Side-chain swaps in a minibinder against Elongin-B

The target is Elongin-B from Ecdysozoa: MDVFLMVRRKKLSIFTDCKDNTSVFELKKIIEGILKVPPENQQLFNKDNILMEDDKSLAEYGLTSIVAKAQCPATVGLAIRMDNGEFEPLEITPLSSPPDLPYVMKSQETNGQEQTS

The starting binder, 77 residues long: SAIERLFLALFFPIVPAVKQGDEVPRMSIYHLFSKYSLREFKRMKRAGESLNFTDKISIEMKKLTLDVLDELIKENN

Co-folded model of the target and the binder:
């Protein structure tokens, strides 16, 4: 089953997908392919800011295909190890509003459905 | 169609991240779309070409995503 993720770090967003039986370490390898940061220099956090362990699956942290849809991906926090050997603090800006459809598509659907409101 | 809905589902979450000021790497977009077939790349490209956006960021991200799909089409031809 496909699990769609938005991996977020400060002002960086990465969109990817995997399987719910994918391990946290395997997700770190995917991120390494995109960001060139090795897994030992990554910390990943689920939506509750729980630090995820390498040998566990994404599903064990609530990241399942039921929750993480393509159009509504689940958020994973990313912290990267600094030059001093310590991990940076997890700093991501939450999305404050749900995404809307594009104006053209929203107008067409809304005009057909909201003429009474 | 199912492929047109898939394109929109994959594309839709990217725009709010960019509007919020986030960087979304081109390699992330490439990785996201690379799992499909040549036929699916072509259909997703047509779906994207049929969408008209009015805001600058959506227009730019559509262009980038279509460029990624063109690259995938070329590589799998």
């Amino acid at each position: 089953m496909d699990v769609f993720l938005m991996v977020r770090r400060k002002k960086l967003s990465i969109f990817t997908d995997c399987k719910d039986n994918t391990s946290v370490f395997e997700l770190k390898k995917i991120i390494e392919g995109i960001l060139k940061v090795p897994p030992e220099n990554q910390q990943l956090f689920n939506k509750d800011n729980i630090l995820m362990e390498d040998d566990k699956s994404l599903a064990e942290y609530g990241l399942t295909s039921i929750v993480a849809k393509a159009q509504c991906p689940a958020t994973v926090g990313l912290a990267i190890r600094m030059d001093n050997g310590e991990f940076e603090p997890l700093e991501i800006t939450p999305l404050s509003s749900p995404p809307d459809l594009p104006y053209v598509m929203k107008s067409q659907e809304t005009n057909g459905q909201e003429q009474t409101s | 169609s199912a492929i047109e809905r898939l394109f929109l589902a994959l594309f839709f979450p990217i725009v709010p991240a960019v509007k919020q000021g986030d960087e979304v790497p081109r390699m992330s977009i490439y990785h996201l779309f690379s799992k499909y077939s040549l036929r699916e790349f072509k259909r997703m490209k047509r779906a994207g070409e049929s969408l008209n956006f009015t805001d600058k960021i959506s227009i730019e991200m559509k262009k980038l995503t279509l460029d990624v799909l063109d690259e995938l089409i070329k590589e799998n031809n």

The site centres on the target strand running from L12 to D17, with R8 and K11 nearby, a helix bearing I34, and loops around Q71 and P99. The binder meets it mainly with its first two helices and the loop between them. All structures and binding outcomes here are computed, and none has been checked by experiment.

Variant 1. Once P to R at position 25 is in the sequence, predicted affinity is far lower. This loop proline lies against target L12 and I14, and with arginine the model finds no reliable binding arrangement. A long, charged side chain probably suits this greasy patch poorly, and the loop also loses proline's stiffness.

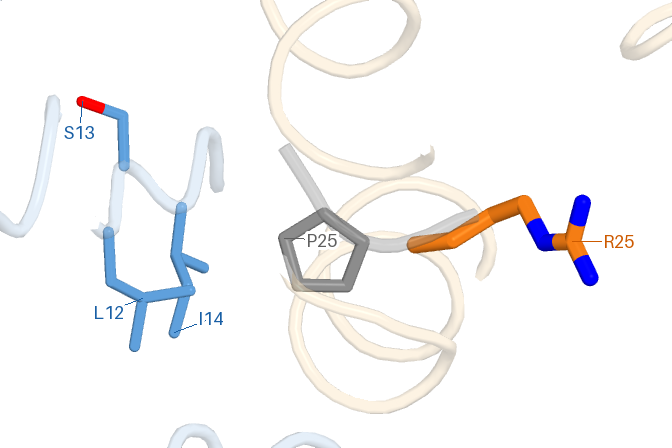
P to R at position 25, overlaid on the earlier pose, with the old side chain gray, the new one orange and target L12, S13 and I14 blue. These views use one predicted model apiece and draw its polar contacts as dashes; the text goes by what most predictions agree on, which may be fewer bonds.

Variant 2. The predicted effect of I to V at position 14 is strongly detrimental. The isoleucine, in the first helix, rests on target F15, and the valine version cannot be placed with confidence. Valine is just one carbon smaller, which suggests that a close fit matters here.

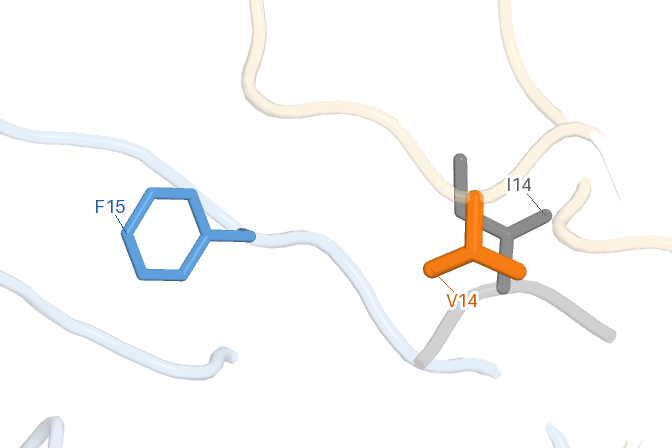
I to V at position 14, with target F15.

Variant 3. S to Y at position 28 yields a much looser binder in the model. From the second helix, the serine touches target I14 and hydrogen-bonds to the backbone of target F15. Tyrosine leaves the pose uncertain, probably because its ring cannot fit so close to the strand.

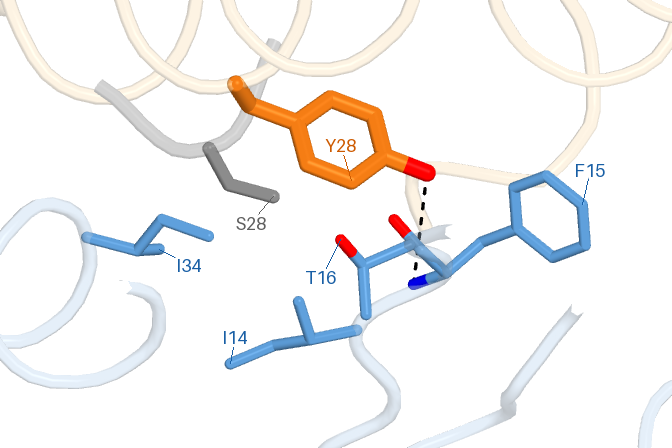
S to Y at position 28, with target I14, F15, T16 and I34.

Variant 4. With F to V at position 53, the computed bond with the target is far weaker than in the current lead, still the starting design. This loop phenylalanine has no persistent target contact, yet no dependable complex emerges without it. The contacts do not explain this, though the ring may support the binder's own fold.

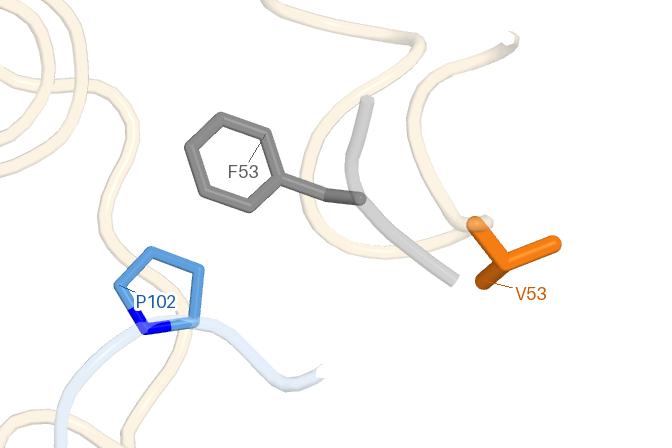
F to V at position 53, overlaid on the earlier pose, with target P102.

Variant 5. The swap of V to E at position 24 is a drop, with far worse predicted binding. The loop valine sits against target F15, and glutamate gives no trustworthy pose. The likely cost is pressing a negative charge against an aromatic ring.

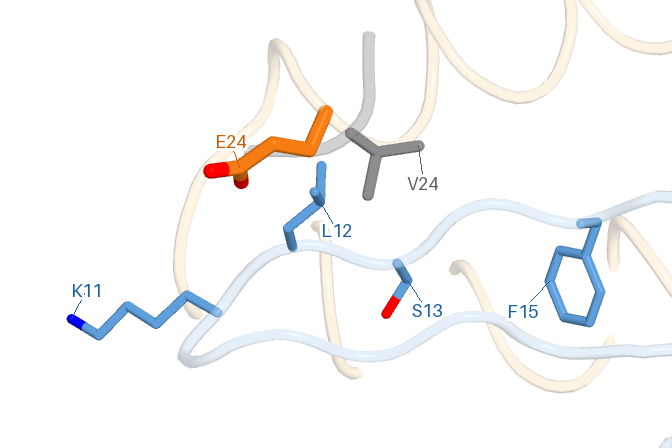
V to E at position 24, with target K11, L12, S13 and F15.

Variant 6. Within the binder, D to Q at position 55 sharply decreases predicted affinity. The loop aspartate makes no lasting contact with the target, so the interface offers no explanation for the uncertain pose that follows. Aspartates often stabilize turns, and this one may do so.

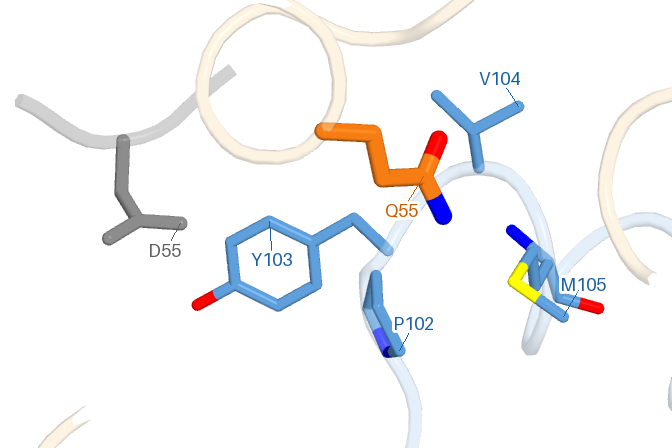
D to Q at position 55, overlaid on the earlier pose, with target P102 to M105.

Variant 7. Once H to K at position 31 is in place, predicted affinity is higher. The histidine, in the second helix, hydrogen-bonds to target T16 and touches target I30 and I34. Lysine instead lies along target G33 and I34, while binder L51 loses touch with target M105. Its flexible carbon chain may fit the target helix better than a ring does, enough to offset the lost hydrogen bond. This becomes the current lead.

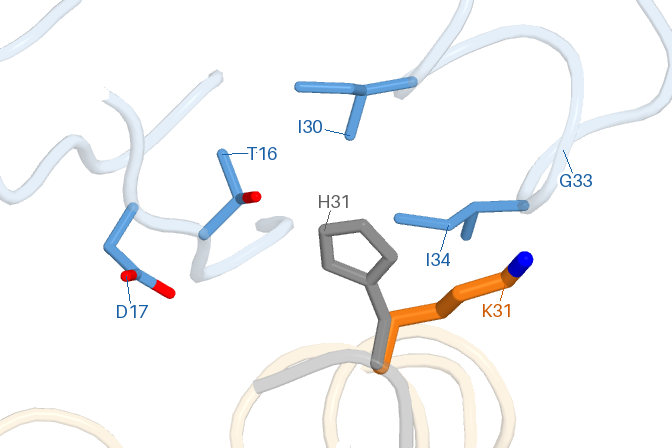
H to K at position 31, with target T16, D17, I30, G33 and I34.

Variant 8. The joint effect of P to N at position 16, E to Q at position 40 and L to V at position 51 is predicted to be favorable. None of the old residues holds a steady target contact in the current lead. Now N16, in the first helix, meets target P98 and L101, the loop's V51 grazes target V104, and Q40, in the third helix, stays clear. Binder Q20 gains a hydrogen bond to target S96, while binder A9 leaves target A70. Removing a helical proline may help the helix settle, but no single swap can take the credit. All three are carried forward.

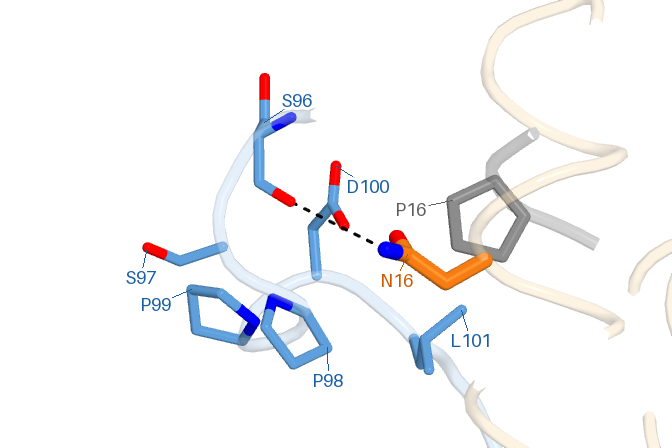
P to N at position 16, with target S96 to L101.

Variant 9. N to T at position 52 yields a binder predicted to be about equivalent to the current lead. The loop asparagine shares a backbone hydrogen bond with target V104, whereas threonine makes no regular contact. That bond seems to contribute little, and the swap is not kept.

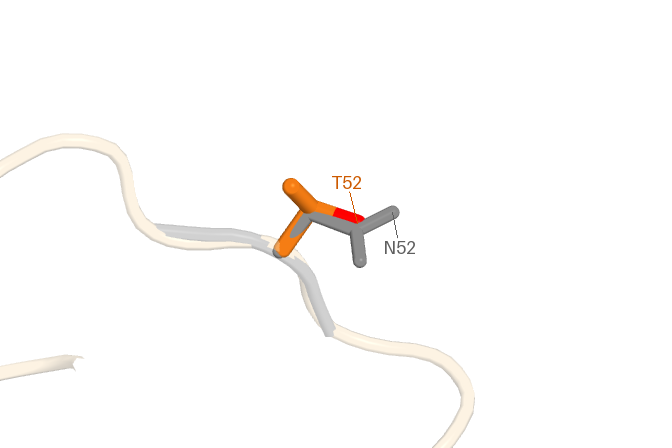
N to T at position 52, with the old binder overlaid on the new pose and no target residue near enough to draw.

Variant 10. With G to S at position 21, the modelled bond with the target is weaker than in the current lead. Either residue only brushes target K11, and binder F12 gains a contact with target V104, so the contacts do not account for the decline. Glycine may allow a turn after the first helix that serine makes less easily. Glycine stays.

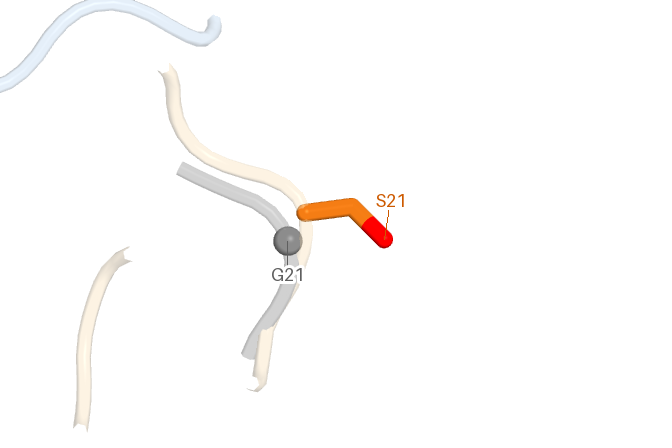
G to S at position 21, with no target residue near enough to draw.

Variant 11. The combination of P to L at position 13, A to L at position 17 and K to L at position 31 is a drop, predicted to bind far worse. In the current lead, P13 touches target F15, Q71 and P73, A17 touches target F15, and K31 touches target G33 and I34. With the leucines, no convincing pose remains. Crowding around target F15 is plausible, but the swaps cannot be judged separately.

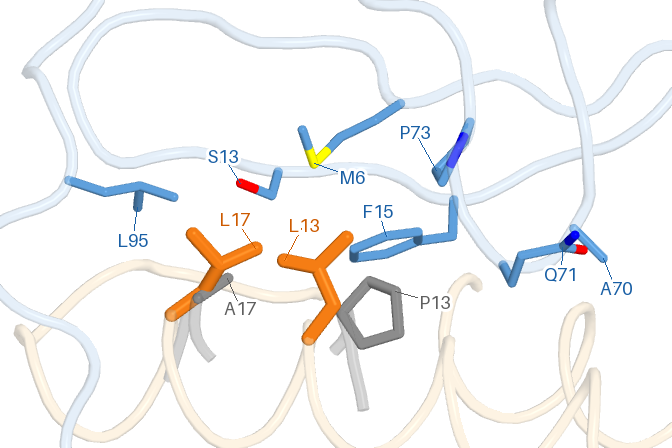
P to L at position 13 and A to L at position 17, with target M6, S13, F15, A70, Q71, P73 and L95.

Variant 12. Within the binder, P to N at position 13 increases predicted affinity. Asparagine keeps the proline's contacts with target F15 and P73 and adds hydrogen bonds to the backbone of target A70 and Q71. Elsewhere in the first helix, L6 reaches target F4, and A9 and L10 reach target A70. Binder F12 leaves target L101, and binder K35 loses a salt bridge to target D2 and its close fit against target D17. The gain probably comes from a compact amide that can bond to exposed loop backbone as proline cannot. This is the new current lead.

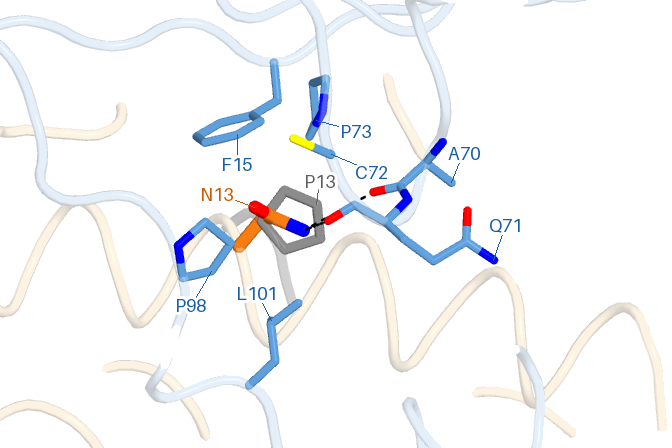
P to N at position 13, with target F15, A70, Q71, C72, P73, P98 and L101.

Variant 13. Once A to F at position 9 is in the sequence, predicted affinity is essentially unchanged. This first-helix position touches target A70 and Q71 with either residue. The ring apparently has room but finds no extra pocket, and alanine stays.

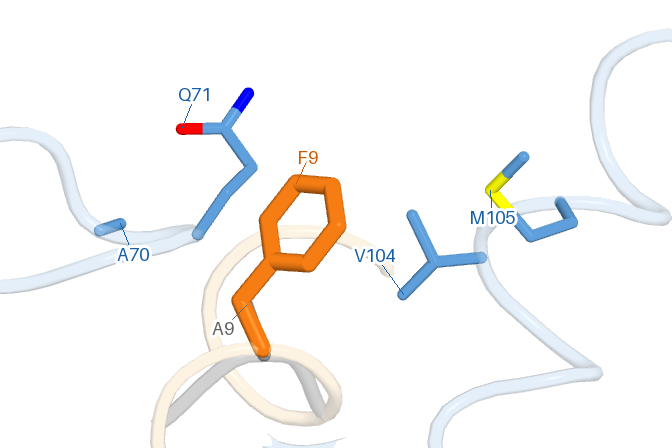
A to F at position 9, with target A70, Q71, V104 and M105.

Variant 14. The computed effect of A to K at position 9 is about neutral. Lysine also touches target A70 and Q71. Binder N16 picks up target P99 and binder E23 picks up target L12, while binder N13 loses its hydrogen bond to target Q71. Tolerance of both a ring and a charge suggests a partly exposed position. The swap is not kept.

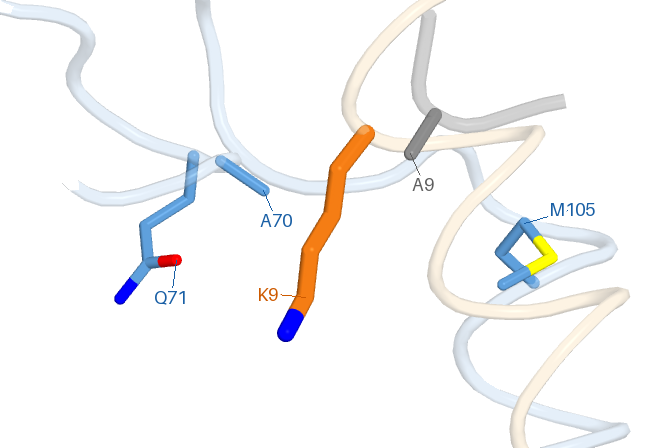
A to K at position 9, with target A70, Q71 and M105.

Variant 15. N to L at position 13, G to N at position 21 and V to L at position 24 together yield a far looser binder in the model, with no settled pose. Leucine's side chain cannot make N13's hydrogen bonds to target A70 and Q71. The loop also loses its glycine near target K11 and the valine fitted against target S13 and F15. Any of these could be responsible.

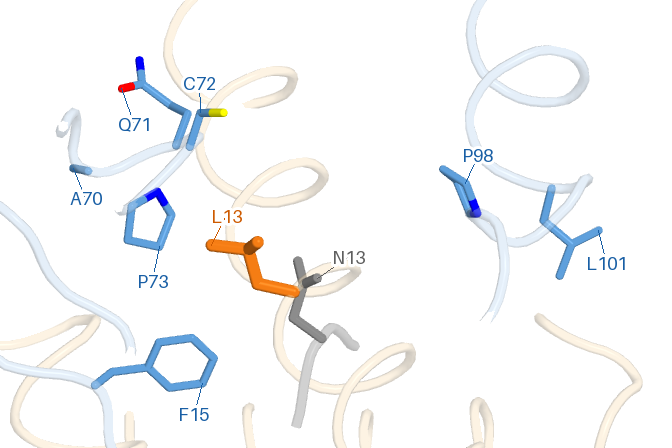
N to L at position 13, with target F15, A70, Q71, C72, P73, P98 and L101.

Variant 16. With D to Y at position 22, the predicted bond with the target is much weaker than in the current lead. The loop aspartate forms a salt bridge with target R8, hydrogen-bonds to target S13 and touches target K11. Tyrosine reaches further, to target T93 and L95, and hydrogen-bonds to target R8 and the T93 backbone. However, the salt bridge and the S13 hydrogen bond are gone, and binder V24 slips off target S13. Broader contact seems a poor substitute for a negative charge beside these basic residues.

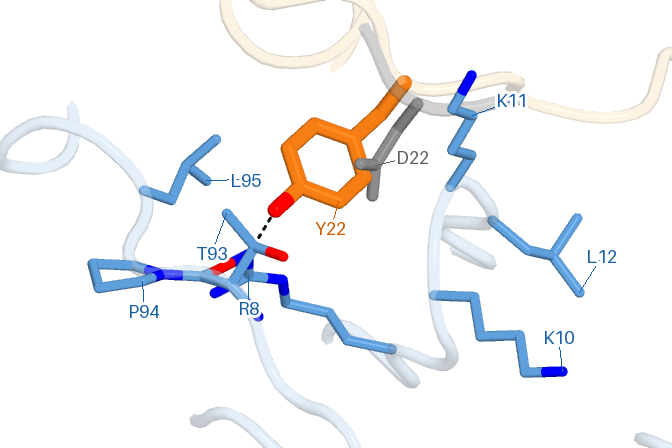
D to Y at position 22, with target R8, K10, K11, L12, T93, P94 and L95.

Variant 17. The swap of E to Q at position 23 brings no real gain or loss in predicted binding. Both loop residues form backbone hydrogen bonds with target K11 and S13, although binder V24 loses contact with target S13. Pairing through the backbone would explain why the charge matters little. Glutamate stays.

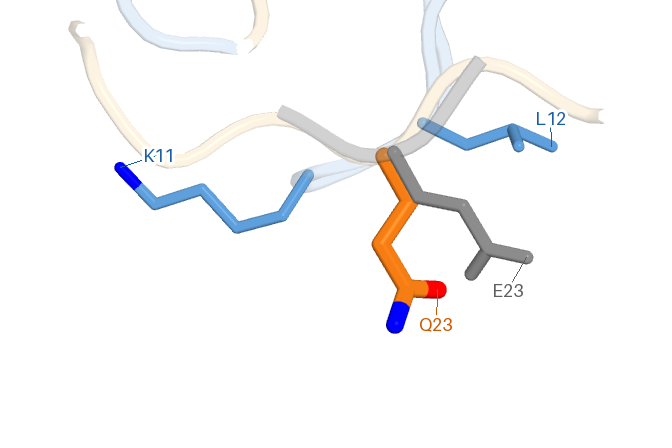
E to Q at position 23, with target K11 and L12.

The best design is variant 12, which has a confidently modelled interface and is predicted to bind far better than the start. It carries N13, N16, K31, Q40 and V51.

Its sequence: SAIERLFLALFFNIVNAVKQGDEVPRMSIYKLFSKYSLRQFKRMKRAGESVNFTDKISIEMKKLTLDVLDELIKENN

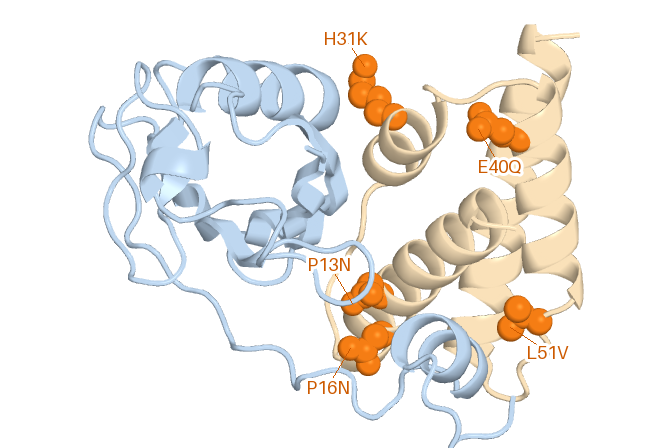
The final complex, with the target pale blue, the binder pale orange and the side chains that differ from the start as orange spheres.

The predictions favor a binder that fits closely along the target's L12 to D17 strand. Nonpolar binder residues I14, A17, V24 and L32 surround target F15, and binder P25 covers target L12, I14 and I34. Polar groups hold the edges: binder D22 pairs with target R8, the backbone at position 23 with target K11 and S13, a small serine at 28 with the target F15 backbone, and binder K35 with target D17. Asparagine is preferred to proline at 13, where it bonds to the backbone of target A70 and Q71, and lysine to histidine at 31, beside target G33 and I34.

The models disfavor charge at 24 or 25, a large ring at 22 or 28, a smaller side chain at 14, and serine for glycine at 21. Binder F53 and D55 are best retained despite their lack of steady target contact. Positions 9, 23 and 52 tolerate the swaps tried, with no predicted benefit.